Q: The target is a MarR family winged helix-turn-helix transcriptional regulator from Zooshikellaceae: MIGLKDIIKLRKALHGYSLTVFQLEILLAVEANEGLTLNEILNKGWLETDSTLSTIATPLQRLAEGTPRTKGRGFIKKVKSAQNANANELYLTGEGKKVLSHIKLEIGLK

The starting nanobody, numbered sequentially, is: QVQLVESGGGLVQVGGSLRLSCVVSGSSFGLGLMGWYRQAPGKRREMVADILVLGTTFYAGSVKGRFTISRDNAKKTSYLQMNNVKPEDTGVYYCRLLGPGEYWGQGTQVTVSS

Predicted structure:
């Protein structure tokens, strides 16, 4: 049963890394589906969003390499798919795995 | 704008104690992971201690039991208490903040002499 203390822990942990809840969801979805493209992850029913791919692309980009104007967090790496040269397979970086494991530890998520 | 300033370094005798401080200034965000790294001459920078957002700590095996990391979020400061120091602890100590990005201090020299 999730209570107020759990929500406070989540808020504090995410605030410390300046991560949104949605960015945490993306990290967890990629962790469970390393090697898949974003479309494949969404087609498996992850993230449960009424948002378009363009709405997800920006948070994903910020977790990965970033933009020319904004340095990315370096938590996700994109690898061009051998099956579809127009798509990238998603993996957590070493730093991404470390940060995610630290957040999970402190908020009690398995 | 964000600056990490280490202080407390200097000369300490083998077996002695020293306390390092790292003050974060210029931030408007909450503090994330705070850590201490060190680099001895001719060696790679290595992790010494981390303290996570909610206070969980990790230590390098070489310092466990001798060093203690702590944080004071109201003062935006992390501390490294170094006890029972050894010659191998000599080096430049850098504080690290992992928040909206990764930030490093300029380093403070610790020299352990007999």
């Amino acid at each position: 049963m999730i209570g107020l203390k759990d929500i406070i822990k989540l808020r504090k942990a995410l605030h410390g890394y300046s991560l949104t809840v949605f960015q945490l969801e993306i990290l967890l979805a990629v962790e469970a589906n390393e090697g898949l493209t974003l479309n494949e992850i969404l087609n498996k029913g992850w993230l449960e969003t009424d948002s378009t791919l363009s709405t997800i692309a920006t948070p994903l980009q910020r977790l990965a390499e970033g933009t020319p104007r904004t340095k990315g967090r370096g938590f996700i790496k994109k690898v061009k798919s051998a099956q579809n040269a127009n798509a990238n397979e998603l993996y957590l970086t070493g730093e991404g795995k470390k940060v995610l494991s630290h957040i999970k530890l402190e908020i009690g998520l398995k | 704008q964000v600056q990490l300033v280490e202080s407390g370094g200097g000369l300490v005798q083998v077996g002695g104690s020293l306390r390092l401080s790292c003050v974060v200034s210029g931030s408007s965000f909450g503090l994330g992971l705070m850590g201490w790294y060190r680099q001895a001459p001719g060696k790679r920078r290595e992790m010494v201690a981390d303290i996570l957002v909610l206070g969980t700590t990790f230590y390098a095996g070489s310092v466990k039991g001798r060093f203690t990391i702590s944080r004071d979020n109201a003062k935006k400061t992390s501390y490294l208490q170094m006890n029972n120091v050894k010659p191998e602890d000599t080096g430049v100590y850098y504080c690290r903040l992992l928040g909206p990005g990764e930030y490093w201090g300029q380093g403070t020299q610790v020299t352990v002499s007999s």

A: All structures and outcomes here are computed, with no experimental support.

Q: What does L33I+L54N+L98F+G99N do to the nanobody?

A: Predicted affinity decreases sharply. In the starting template, L33 and L98 rest against target Y17, and L54 against target K9, K12 and E106. Reshaping these leucines or making one polar may spoil the fit, but the variant has no reliable pose to show how.

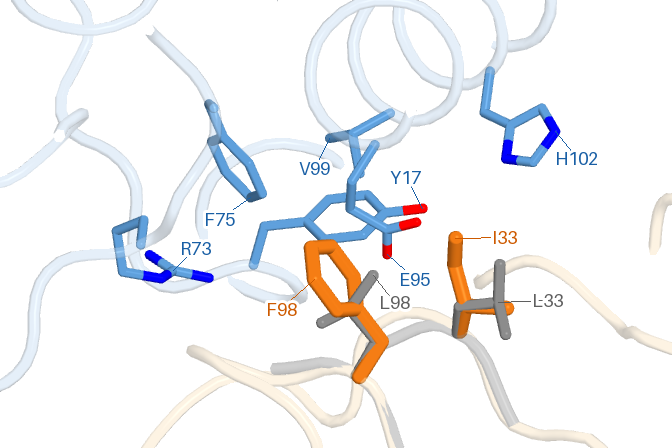
L98F+L33I is overlaid on the template's pose near target Y17, with old side chains gray, new ones orange and target residues blue. In every panel, a dashed line is a polar contact in that particular model; only those that persist from model to model count as bonds in the text.

Q: What about T56K+G99D?

A: This is expected to be a much weaker binder. Binder T56 packs against target E106 and hydrogen bonds to it through side chain and backbone. Lysine offers a complementary charge but may lose that short-range fit. Its placement is uncertain, and G99D could also be responsible.

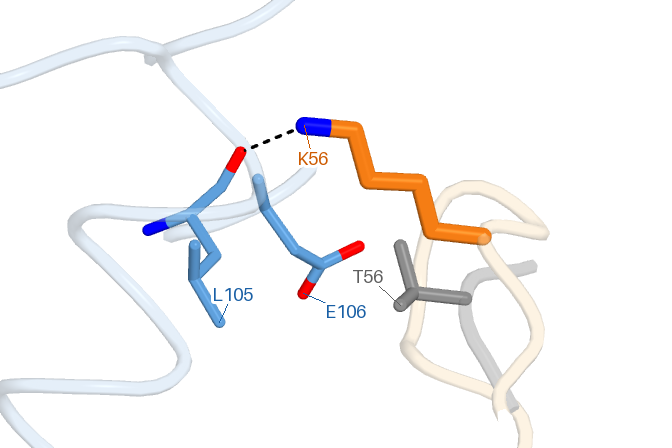
T56K is shown beside target L105 and E106.

Q: And F29L+L33R?

A: The pair is predicted to destabilize the complex greatly. Binder F29 only grazes the target, so suspicion falls on putting a charge where L33 meets the ring of target Y17, though the new contacts are unresolved.

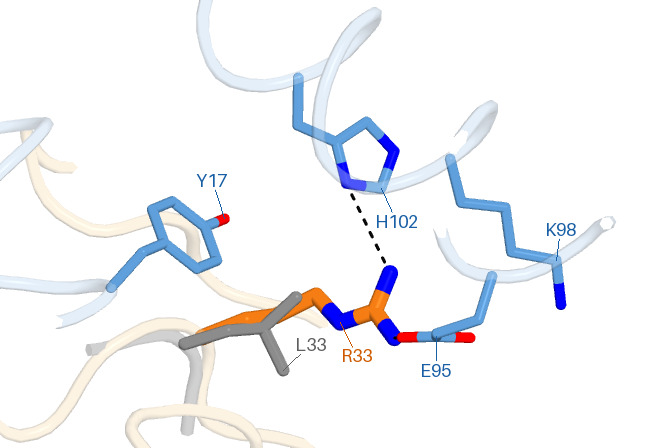
L33R is shown with target Y17, E95, K98 and H102.

Q: How does L33I+R96S fare?

A: Predicted affinity decreases steeply, leaving no dependable pose. Serine cannot keep R96's salt bridge to target E95, and isoleucine branches nearer the backbone than leucine, possibly fitting target Y17 less well.

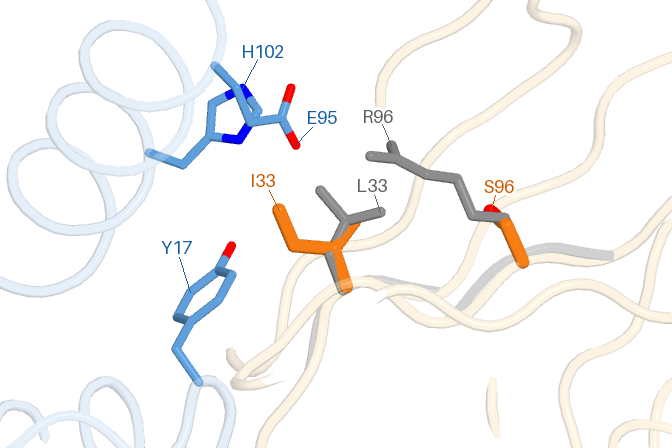
L33I+R96S is overlaid on the template's pose near target Y17 and E95.

Q: What follows from G32D+L52Y+G55T+T56Y?

A: A much weaker binder is expected. The template's G32 and G55 make backbone hydrogen bonds to target G16 and E106, respectively. All four replacements add bulk, which may prevent such close approach.

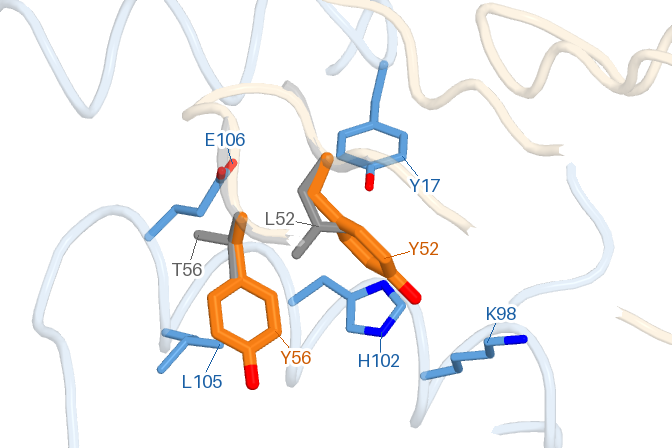
L52Y+T56Y is overlaid on the template's pose near target H102 and E106.

Q: And V53W+L54R?

A: Predicted affinity decreases, and the binding position becomes uncertain. Binder V53 nestles against target A13, G16 and Y17, where tryptophan may be too large. Arginine at 54 would bring positive charge toward target K9 and K12.

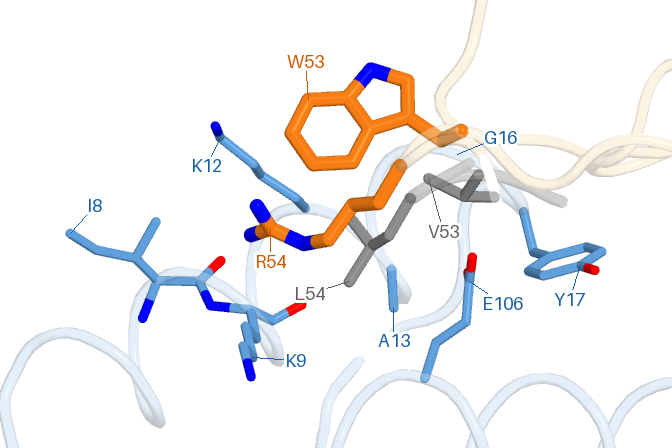
V53W+L54R is overlaid on the template's pose near target K9, K12, A13 and Y17.

Q: What does L52F+P100G do?

A: It is predicted to destabilize the complex. Binder L52 lies against target H102 and E106, and P100 against target S18. Phenylalanine may crowd the first site while glycine loosens CDR3, though no trustworthy pose confirms either.

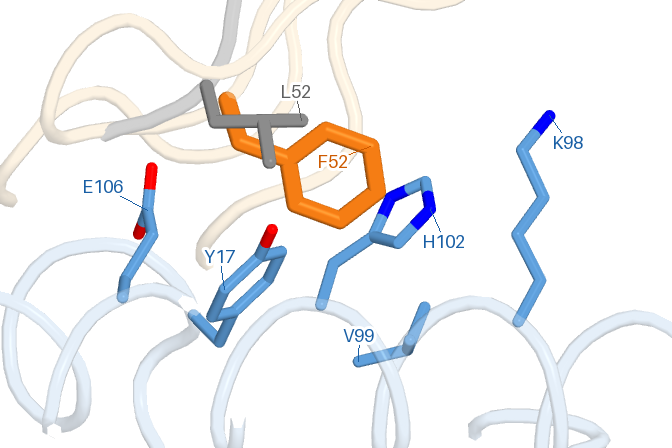
L52F is shown with target Y17, H102 and E106.

Q: What about L31I+R96K?

A: Predicted affinity increases, and this becomes the template. Binder residue 31 still only brushes target G16. K96 loses the salt bridge to target E95 and sits near the like-charged target K98, while binder V53 stops packing against target G16. These contacts do not explain the gain.

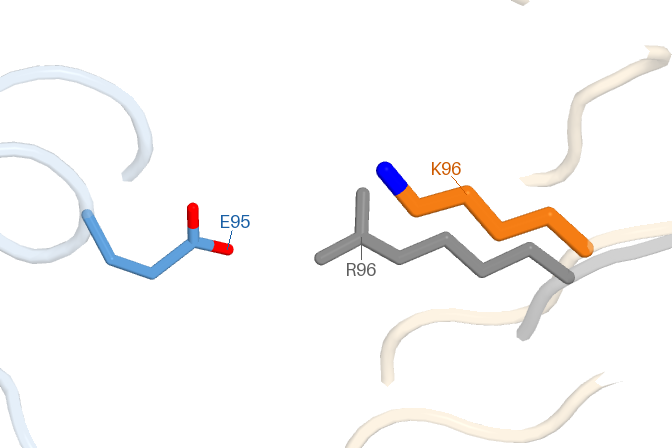
R96K is shown with target E95.

Q: From that template, what does I31Y+L54H+L98Y+G99P give?

A: The variant is expected to be a far weaker binder and cannot be placed reliably. More polar rings replace the leucines touching target K9, K12 and Y17, and proline may distort the backbone that hydrogen bonds to target R73.

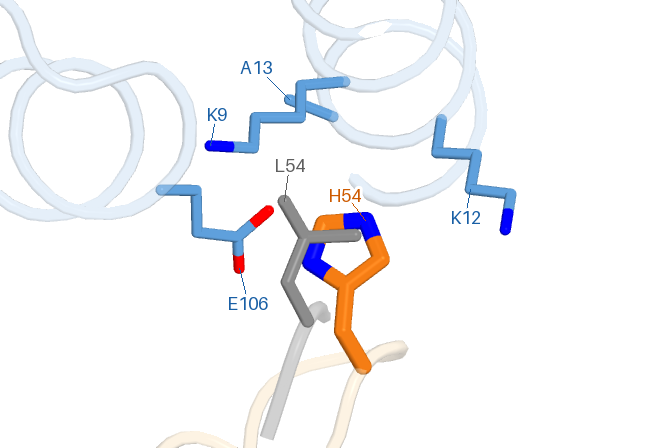
L54H is shown among target K9, K12, A13 and E106.

Q: And G32K+L52R+L54Y+G99Y?

A: This step is predicted to destabilize the complex severely. Large side chains replace the glycines bonded to target G16 and R73, and both CDR2 leucines packing against target E106 are lost. Crowding is plausible, but no single replacement can be blamed.

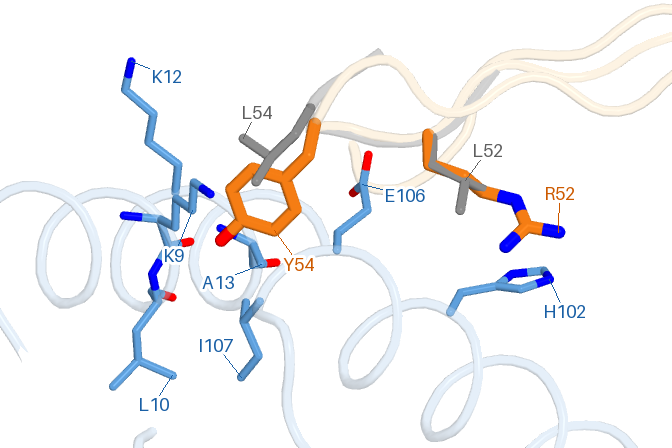
L54Y+L52R is overlaid on the template's pose near target K9, K12, H102 and E106.

Q: How about G55P+G101L?

A: Predicted affinity decreases greatly. Binder G55 hydrogen bonds to target E106 through its backbone, and proline lacks the amide hydrogen probably needed for that. Binder G101 hardly touches target R73, although leucine could alter the loop's shape.

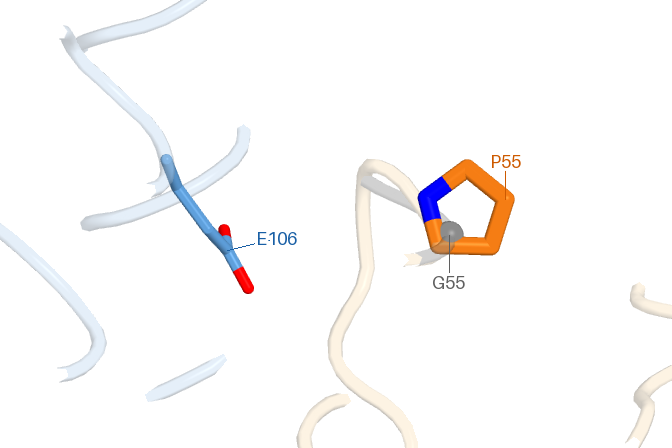
G55P is shown beside target E106.

Q: What happens with G30K+G99E?

A: A much weaker binder is expected. Binder G30 only skims target H15 and G16. Glutamate at 99 might seem suited to target R73, but the existing bond uses the binder's backbone, and no credible pose supports a new salt bridge.

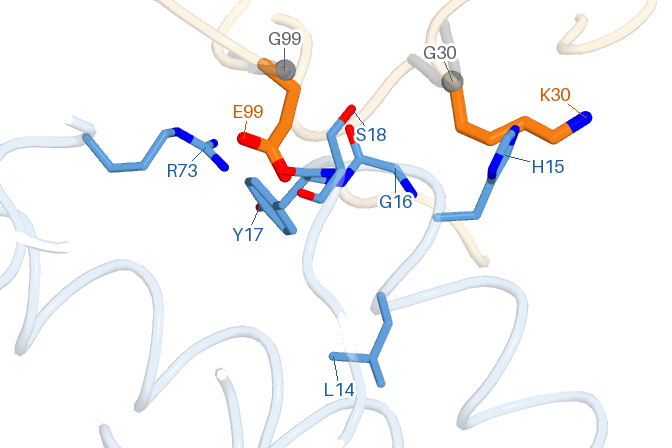
G99E+G30K is overlaid on the template's pose near target H15, G16 and R73.

Q: And I31A+L52H+L54R+G99R?

A: Predicted affinity decreases sharply, with the new contacts unresolved. Two packing leucines disappear, and the arginines would face target K9, K12 and R73, so lost hydrophobic contact and charge repulsion may both contribute.

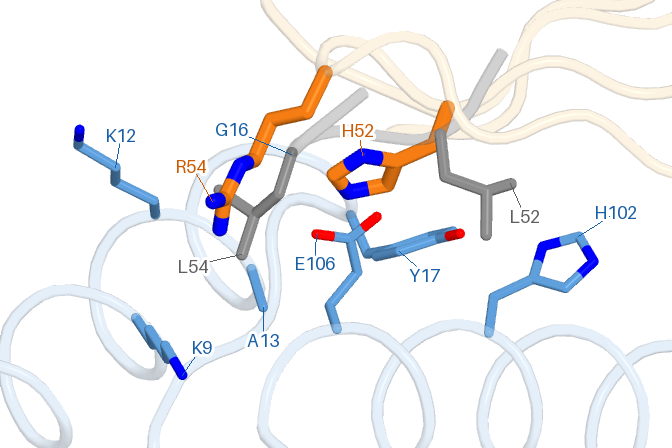
L54R+L52H is shown with target K9, K12, H102 and E106.

Q: What does G32Q+L52H do?

A: It is predicted to destabilize the complex greatly. Glutamine may disturb the backbone pairing of binder G32 with target G16, while histidine may not reproduce leucine's fit against target H102 and E106.

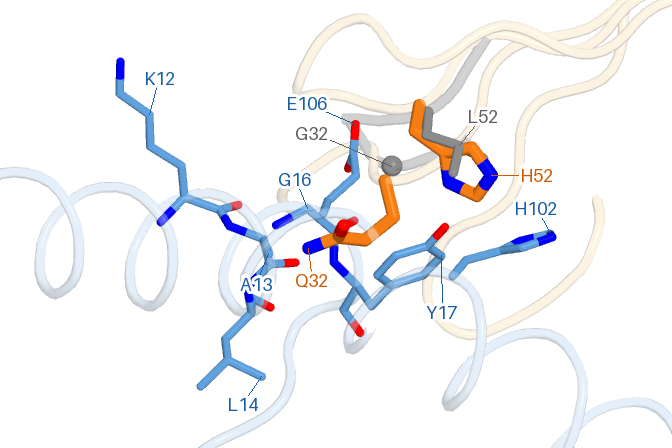
L52H+G32Q is overlaid on the template's pose near target G16, H102 and E106.

Q: How does F29E+V53P+G99S+P100A fare?

A: It is expected to be a stronger binder, and all four replacements enter the template. E29 remains peripheral, grazing target S18. P53 still packs against target Y17 but loses valine's contact with target A13 and backbone bond to target E106. S99 and A100 keep the backbone bonds to target R73. Proline may steady CDR2, but the contacts show no obvious gain, and no replacement can be credited alone.

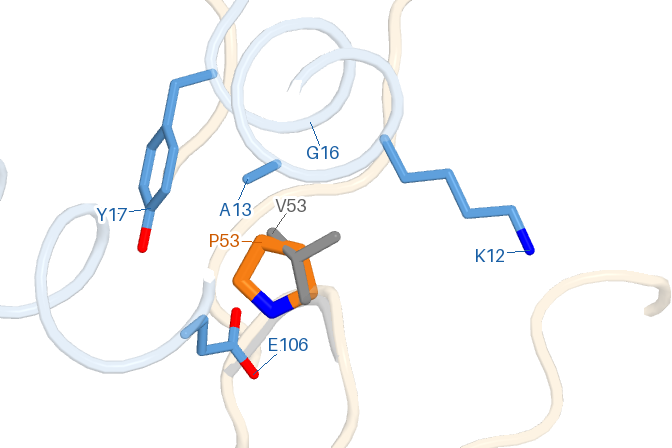
V53P is shown with target A13, G16, Y17 and E106.

Q: From there, what about L52F+P53V+S99Q+A100G?

A: Predicted affinity decreases steeply, and no reliable pose emerges. Phenylalanine again replaces the leucine against target H102 and E106. Restoring valine may relax CDR2 beside target Y17, while glutamine and glycine may unsettle the backbone facing target R73.

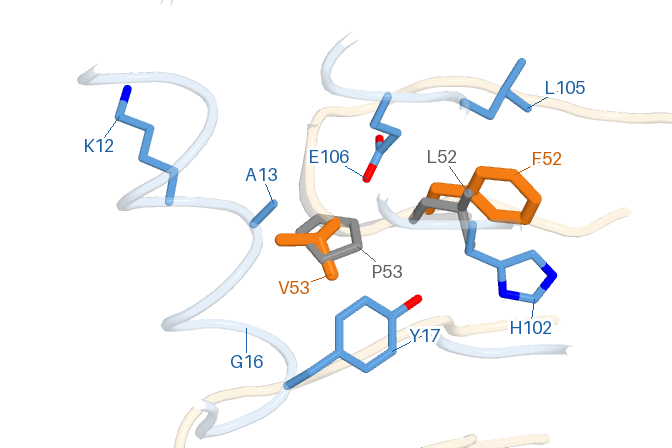
P53V+L52F is shown with target Y17, H102 and E106.

Q: And G32L+L54R+F58L+S99Y?

A: This is expected to be a far weaker binder. It removes the F58 ring that rests on target H102, adds bulk at the backbone contacts with target G16 and R73, and puts arginine near target K9 and K12. Any of these could contribute.

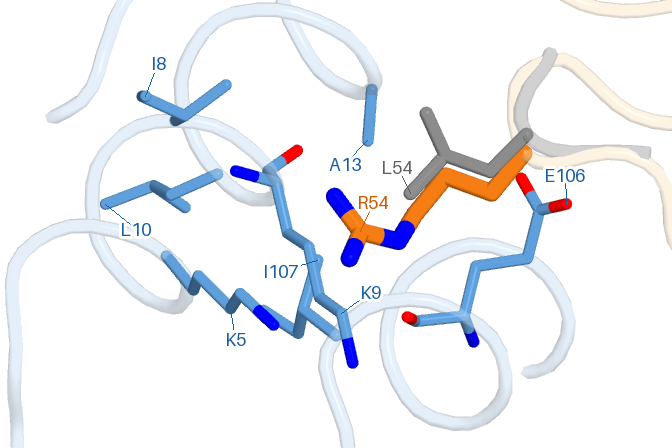
L54R is overlaid on the template's pose near target K9, A13 and E106.

Q: Which design comes out best overall?

A: The one carrying F29E+L31I+V53P+R96K+G99S+P100A. Its predicted affinity is far above the start's, with moderate confidence in the modelled interface: QVQLVESGGGLVQVGGSLRLSCVVSGSSEGIGLMGWYRQAPGKRREMVADILPLGTTFYAGSVKGRFTISRDNAKKTSYLQMNNVKPEDTGVYYCKLLSAGEYWGQGTQVTVSS

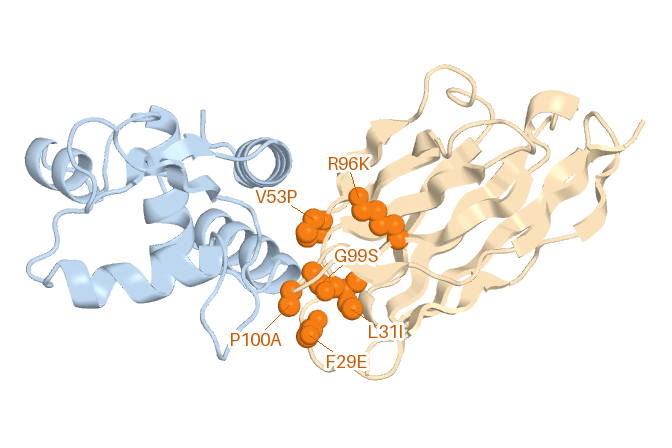
The whole complex shows the target in pale blue and the binder in pale orange, with side chains that differ from the start as orange spheres.

Q: What does this target want from a binder?

A: The predictions favor compact hydrophobic packing combined with backbone hydrogen bonds. Binder L33, P53 and L98 cover target Y17, L52 and F58 meet target H102, and L54 lies along target K9 and K12. Target E106 takes hydrogen bonds from the backbone of binder residues 54 to 56 and from T56's hydroxyl. Small residues suit the other backbone contacts: glycine at 32 against target G16, and serine and alanine at 99 and 100 against target R73.

The predictions disfavor variants with rings or polar groups at binder 52 and 54, replacements of G32 or G55, or bulky or charged residues at 99, although these lessons all come from combined replacements. Charge pairing is a poor guide here, since the favored design leaves its K96 near target K98 and its E102 near target E95.